# Reshaping a minibinder for a Chitinophaga DUF3347 protein

The target is a DUF3347 domain-containing protein from Chitinophaga.

Target sequence: MRKLLLLLLALAPFTILSAQNKRAIKHNQSLSVAYLAIKDGLVKNDSIAVKKAAIAMTAALEEFKPAGMKAYSQQTFDATKTRLLADVTSMAGTQNVNKQRKYFAGCSEAFWQLTGIIPMYKSTFYYQQCPMTGVTWVSNTDEIKNPYYPKNMLTCGKVIGEHTVSL

Starting minibinder: DEKREEAYEIYEEFKKELMRLLKESDDEEELREIARKIFRELFKKLVRRGIKDWELMMELEDKFNEELEEYIRRKRRR

Here is the predicted structure of the unmutated complex.
């Protein structure tokens, strides 16, 4: 009994770490779902949907507390989160869709950096760019739907990067 | 400033061409396709002129789209 109890106590760190990973996956999923909802709202020229998604992304960022990062990754995470939160908060503060797109450009650069330094839920992300202006965004598909000029230049873009996040 | 002024001069050239071509159809989907083609040419010319301010281009696209929608609204009232 005492050896079985000590064995169960030795297994407790694994269950705590698994729960932390599941919570991290949930927060990462909330971040990416909100980001992609912003992108899709901009493609639809729907500033109300964009504002809602930016509010959701702000909440997800504020609740996200990744564990187990190396010190150098933590510093980059904190700086990237600060920039991302500033852009998303500003985006949530307006219903002017072109102001939202202005903040979305910085949001996209910061989000791409973030996906490279934290564990994200088992997802592939595509870094996409309008080759004529250089402006970038992130998508979960390789299909091009330009969120900056969706009405007239919807297919103006190319994939310039890709990574798959696995735990 | 000079690039912004040039951009609006080029915009007005393409607006004139747009308004001419829109008279060739009463089909709203065809009007929208004509407008998309004209805007793509406008966008290409601006970039070729070194006008790559992506925020200015969003401003011009908004102006272009509103002018198209106003034309379509006027046409519906006839």
């Amino acid at each position: 009994m005492r050896k079985l109890l000590l064995l169960l106590l030795a297994l407790a760190p694994f269950t705590i770490l698994s729960a932390q990973n599941k919570r991290a996956i949930k927060h990462n999923q909330s971040l990416s779902v909100a980001y992609l909802a912003i992108k899709d709202g901009l493609v639809k020229n729907d500033s109300i949907a964009v504002k809602k998604a930016a509010i959701a992304m702000t909440a997800a960022l504020e609740e996200f507390k990744p564990a187990g990062m190396k010190a150098y990754s933590q510093q980059t995470f904190d700086a990237t989160k600060t920039r991302l939160l500033a852009d998303v908060t500003s985006m949530a503060g307006t219903q002017n869709v072109n102001k939202q797109r202005k903040y979305f450009a910085g949001c996209s650069e910061a989000f791409w950096q973030l996906t490279g330094i934290i564990p994200m839920y088992k997802s592939t992300f595509y870094y996409q760019q309008c080759p004529m202006t250089g402006v970038t965004w992130v998508s979960n598909t390789d299909e091009i739907k330009n969120p900056y000029y969706p009405k007239n230049m919807l297919t103006c873009g190319k994939v310039i990067g890709e990574h798959t996040v696995s735990l | 400033d000079e690039k912004r002024e040039e951009a609006y001069e080029i915009y007005e050239e393409f607006k004139k061409e747009l308004m001419r071509l829109l008279k060739e159809s009463d089909d709203e989907e065809e009007l929208r396709e004509i407008a998309r083609k004209i805007f793509r040419e406008l966008f290409k010319k601006l970039v070729r002129r070194g006008i790559k301010d992506w925020e200015l281009m969003m401003e011009l696209e908004d102006k272009f789209n509103e002018e198209l929608e106003e034309y379509i609204r006027r046409k519906r009232r006839r």

All structures and binding changes described here are computed predictions, not measurements.

## Trial 1: F43N and N65Y

The binder's Phe43, on helix 2, rests against target Met132, Thr133, Tyr149 and Met153. Its Asn65, on helix 3, touches target Lys151 and hydrogen-bonds to Asn152. Replacing both is predicted to impair binding severely, so the starting design remains the parent sequence. No reliable complex emerges. A polar asparagine probably suits that largely hydrophobic patch poorly, though the bulky tyrosine may contribute.

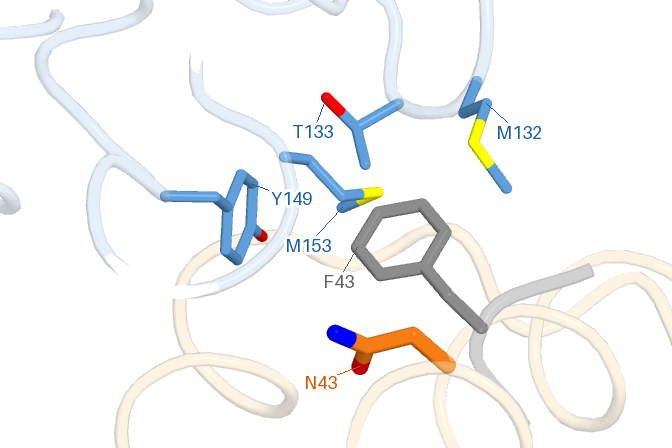
F43N, with the old side chain in gray, the new one in orange, and target Met132, Thr133, Tyr149 and Met153 in blue. Only one of the repeated predictions is pictured each time, with dashes for its possible hydrogen bonds; the text follows the consensus of the predictions, so the two can differ.

## Trial 2: W54V

Trp54, on binder helix 3, spreads across target Arg101, Lys102, Ala105, Thr133, Val135 and Tyr148, and has a backbone hydrogen bond with Tyr149. With valine, predicted binding is essentially unchanged, and the change is not kept. Val54 only grazes Val135 and Tyr149, while binder Met58 picks up Tyr148. The indole apparently contributes less than its footprint suggests, or the methionine compensates.

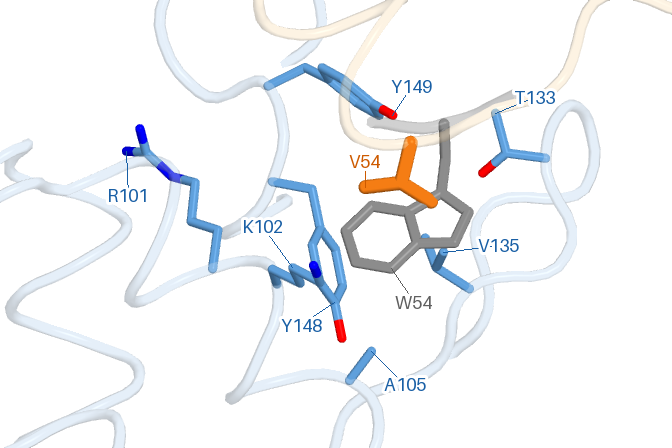
W54V among target Arg101, Lys102, Val135, Tyr148 and Tyr149.

## Trial 3: F39I, F43L and E55Q

On binder helix 2, Phe39 lies against target Asn152 and Met153, beside the patch under Phe43. On helix 3, Glu55 touches target Lys102. The variant ranks far worse and is dropped. It cannot be placed on the target with confidence, perhaps because losing both rings leaves too little to cover Met153, although the three effects cannot be separated.

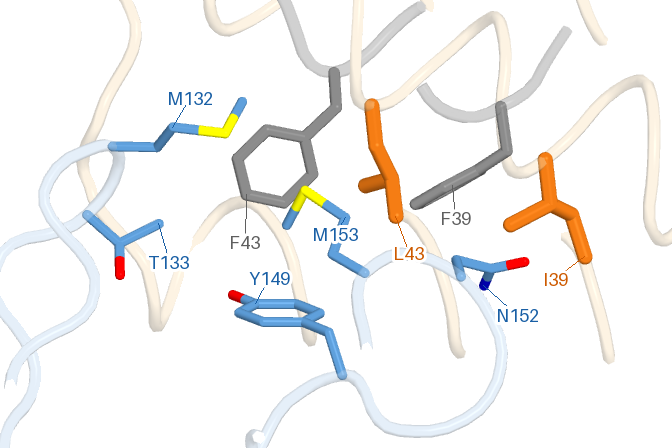
F43L and F39I beside target Met132, Thr133, Tyr149, Asn152 and Met153.

## Trial 4: A35Y and F43L

Binder Ala35, on helix 2, just brushes target Asn152, while Phe43 covers the patch around Met132 and Tyr149. Predicted affinity is much lower, and the parent sequence stands. There is no dependable binding mode to inspect. Leucine at 43 is shared with the previous trial and so is suspect, but tyrosine could also crowd the Asn152 loop.

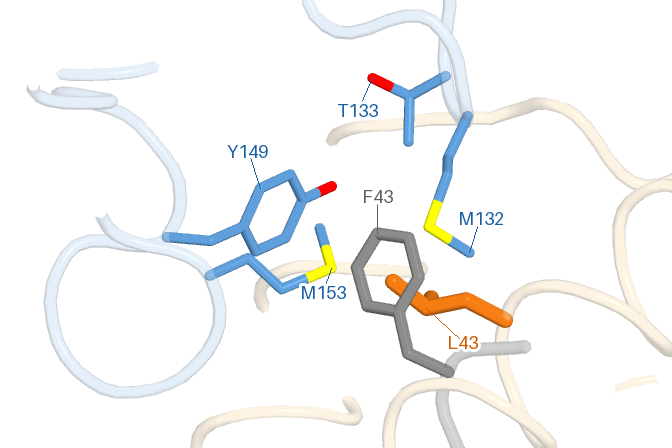
F43L facing target Met132, Thr133, Tyr149 and Met153.

## Trial 5: R36I

Arg36, on binder helix 2, leans on target Asn152. The isoleucine variant ranks about level with the parent sequence and is not adopted. Ile36 makes only glancing contact with target Lys151 and Asn152, and binder Met58 trades target Asn98 for Tyr148. The arginine's packing seems dispensable in this background.

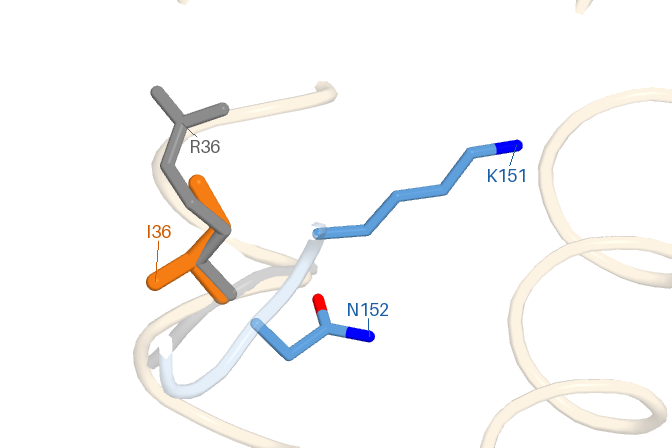
R36I near target Lys151 and Asn152.

## Trial 6: F39Y, R40L and M58E

Binder Phe39 and Arg40 both touch target Met153, and Arg40 hydrogen-bonds to the Asn152 backbone. On helix 3, Met58 lies against target Asn98, Arg101 and Tyr149. Predicted binding is greatly reduced, and all three changes are discarded. No trustworthy complex results. Burying a carboxylate in place of methionine could be costly, as could losing the arginine's hydrogen bond.

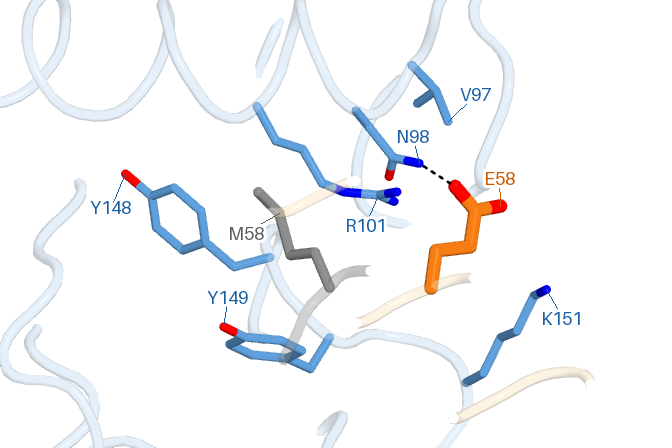
M58E with target Asn98, Arg101, Tyr148 and Tyr149.

## Trial 7: F43N and K52L

Binder Phe43 sits on target Met132, Thr133, Tyr149 and Met153, and Lys52, in a binder loop, skims the first two. This pair of changes ranks far below the parent sequence and is set aside. The binder's placement is again uncertain. Two similar results with different partners suggest that asparagine is a poor match for this patch, though neither isolates it.

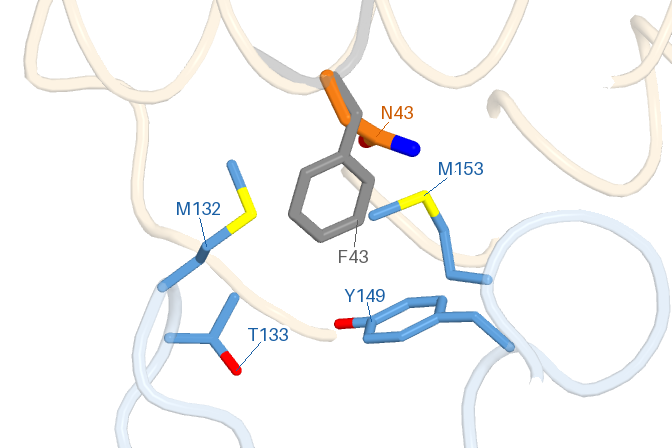
F43N, laid onto the parent sequence's pose, beside target Met132, Thr133, Tyr149 and Met153.

## Trial 8: E61H

Glu61, on binder helix 3, contacts target Tyr149 and hydrogen-bonds to both the backbone and side chain of Asn152. Histidine is predicted to improve binding, and this variant becomes the parent sequence. His61 preserves those interactions and adds packing against target Lys151. The gain belongs to this change alone. Plausibly, the imidazole offers a broader packing surface and costs less to desolvate than a carboxylate.

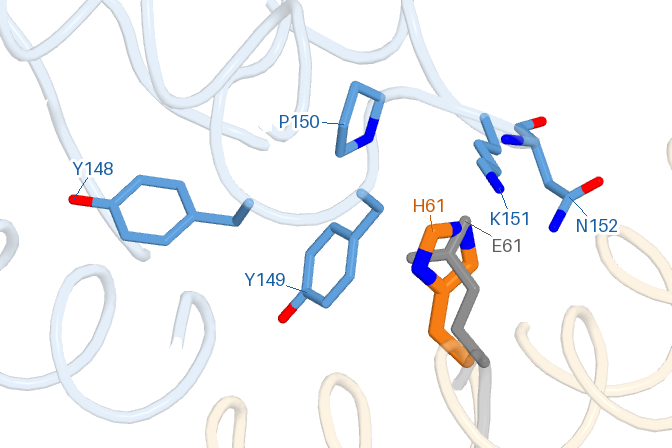
E61H against the target stretch from Tyr148 to Asn152.

## Trial 9: I38V and W54L

Ile38, on binder helix 2, has no persistent target contact, whereas Trp54 now covers target Lys102, Ala105, Thr133, Val135 and Tyr148. The variant ranks better, and both changes are carried forward.

Leu54 retains only Tyr148, and binder Glu55 gains a salt bridge to target Lys102. Binder Arg40, Phe43 and His61 lose their packing on Met153, Met132 and Lys151, respectively. A smaller residue at 54 may let the charged pair meet, though Val38 could act indirectly.

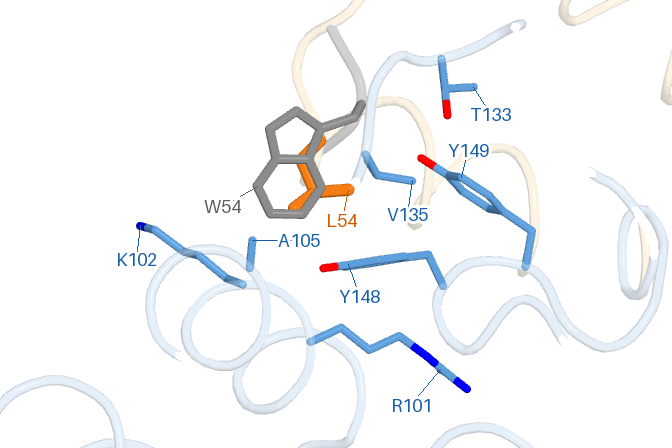
W54L among target Lys102, Ala105, Thr133, Val135 and Tyr148.

## Trial 10: R40K and M58A

Binder Arg40 now only brushes target Met132, Asn152 and Met153, while Met58 rests on Asn98 and Arg101. Predicted affinity is far lower, so neither change is kept. Lys40 just reaches Met132, Ala58 retains only Asn98, and binder Glu55 stops packing against target Lys102. Losing methionine's reach may matter in this background, but the exchange of arginine for lysine cannot be excluded as the cause.

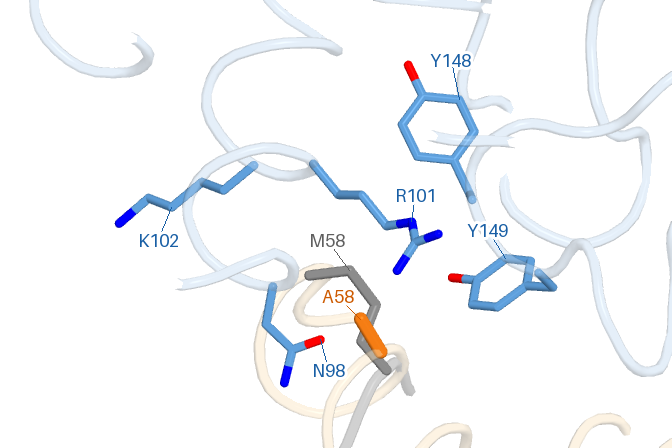
M58A opposite target Asn98, Arg101, Lys102, Tyr148 and Tyr149.

## Trial 11: F43V, N65T and E66D

Binder Phe43 contacts target Thr133, Tyr149 and Met153, and Asn65 touches Lys151 and hydrogen-bonds to Asn152. Its helix 3 neighbor Glu66 has no lasting target contact. Predicted binding is improved, and all three changes enter the parent sequence.

Val43 sits on Met132, and Thr65 keeps Lys151 but loses the hydrogen bond. Helix 2 redistributes its contacts: Arg32 and Arg36 gain backbone-mediated hydrogen bonds with target Asn152, and Arg36 reaches Met153, while binder Phe39 leaves those two residues and Lys44 leaves Met132. So position 43 need not be aromatic. The new hydrogen bonds may offset the lost ring, whereas the leucine variants had different partners and a different background.

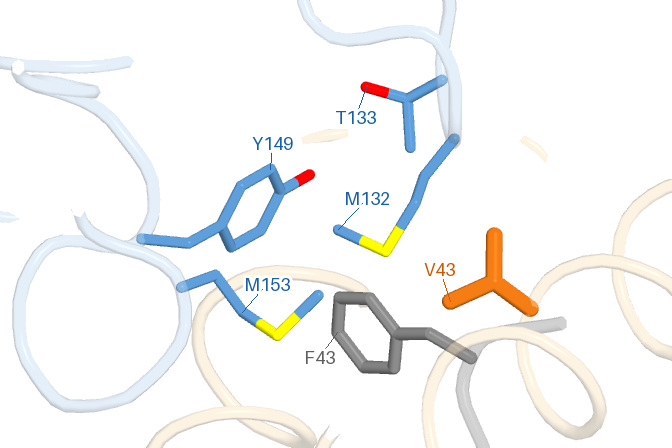
F43V beside target Met132, Thr133, Tyr149 and Met153.

## Trial 12: I34A and M58G

Ile34, on binder helix 2, makes no steady contact with the target, while Met58 spans target Asn98, Arg101, Tyr148 and Tyr149. Predicted affinity is about the same, and the parent sequence is retained. Gly58 scarcely reaches Asn98. Binder Phe39 settles onto target Tyr149, Asn152 and Met153, as Arg32 and Arg36 lose their recent gains. That repacking may compensate, but the contacts do not really explain why glycine is tolerated when the alanine variant fares so badly.

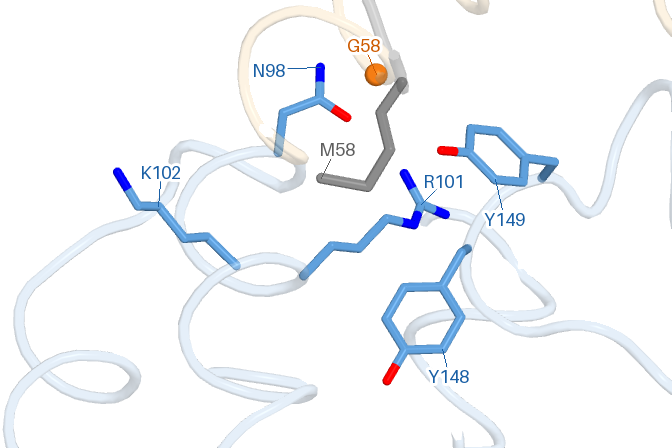
M58G with target Asn98, Arg101, Lys102, Tyr148 and Tyr149.

## Trial 13: M57F and E59D

On binder helix 3, Met57 lies against target Tyr149 and Glu59 grazes Asn98. Together the changes give higher predicted affinity, and both join the parent sequence.

Phe57 packs against target Thr133, and Asp59 hydrogen-bonds to Asn98. Binder Asp66 gains a salt bridge to target Lys151, while Arg36 lets go of Met153 and Leu54 of Tyr148. The rigid ring and shorter acid may seat the helix more favorably, though neither can be credited alone.

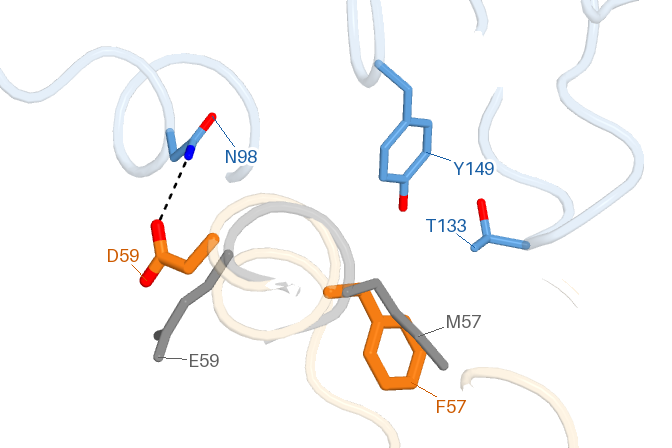
M57F and E59D near target Asn98, Thr133 and Tyr149.

## Trial 14: F39W, E55S and M58F

Binder Phe39 now touches target Met132, Glu55 forms salt bridges with Lys99 and Lys102, and Met58 fits among Asn98, Arg101, Lys102, Tyr148 and Tyr149. The combination is predicted to impair binding heavily and is rejected. No convincing bound arrangement is found. Serine cannot replace the salt bridges, and the two bulkier side chains may not fit.

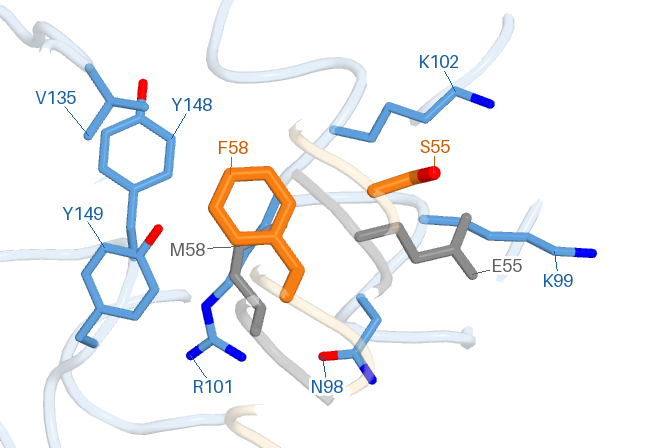
M58F and E55S facing target Asn98, Lys99, Arg101, Lys102 and Tyr148.

## Trial 15: M58E and D62N

Binder Met58 lies between the target's Arg101 helix and Tyr149 loop. A turn along the binder helix, Asp62 hydrogen-bonds to target Asn98 and touches Lys151. The variant ranks much worse, leaving the parent sequence in place. Its docking is too uncertain to interpret. As in trial 6, a partly buried glutamate is a plausible cause, though removing the negative charge beside Lys151 may also hurt.

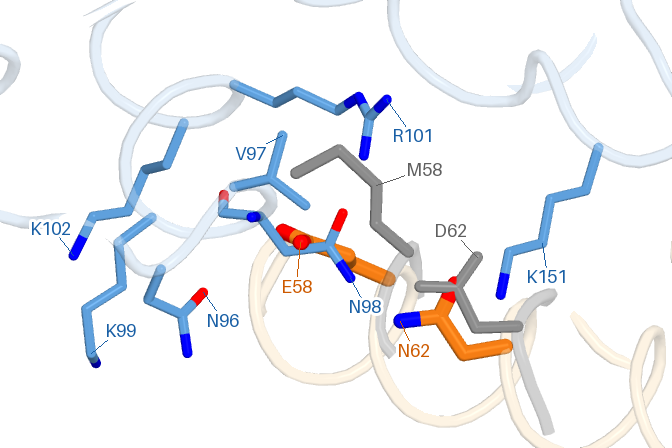
M58E and D62N, laid onto the parent sequence's pose, with target Asn98, Arg101, Lys102 and Lys151.

## The best design and what the target favors

The best design comes from trial 13 and carries I38V, F43V, W54L, M57F, E59D, E61H, N65T and E66D. It ranks far better than the starting minibinder, and its interface is predicted with confidence.

Final sequence: DEKREEAYEIYEEFKKELMRLLKESDDEEELREIARKVFRELVKKLVRRGIKDLELFMDLHDKFTDELEEYIRRKRRR

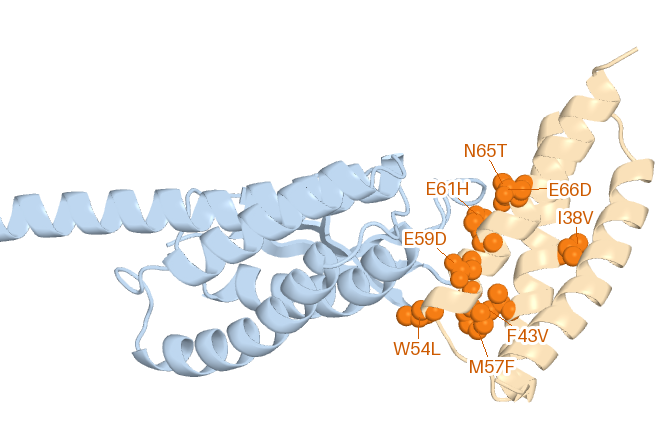
The whole final complex, with the target in pale blue, the binder in pale orange and the side chains that differ from the start as orange spheres.

The predictions favor a nonpolar center bordered by polar contacts. Binder Phe39, Val43 and Arg40 cover target Met132, Leu54 meets Val135, and Phe57 meets Thr133. Position 54 does not need tryptophan's bulk. A flexible methionine suits position 58, reaching from target Asn98 and Arg101 to Tyr148 and Tyr149, although one glycine variant is tolerated.

Around that center, the models favor acids facing the target's lysines: binder Glu55 for Lys99 and Lys102, and Asp66 for Lys151. They also favor hydrogen-bonding partners for its asparagines: binder Asp59 and Asp62 for Asn98, and Arg32, Arg36 and His61 for Asn152. Histidine at 61 is the only predicted gain traced to a single change.

The predictions argue against asparagine or leucine at 43 and glutamate at 58. More tentatively, they disfavor pairing R40K with M58A, or enlarging 39 and 58 while removing the acid at 55. Each of these warnings rests on changes made in combination.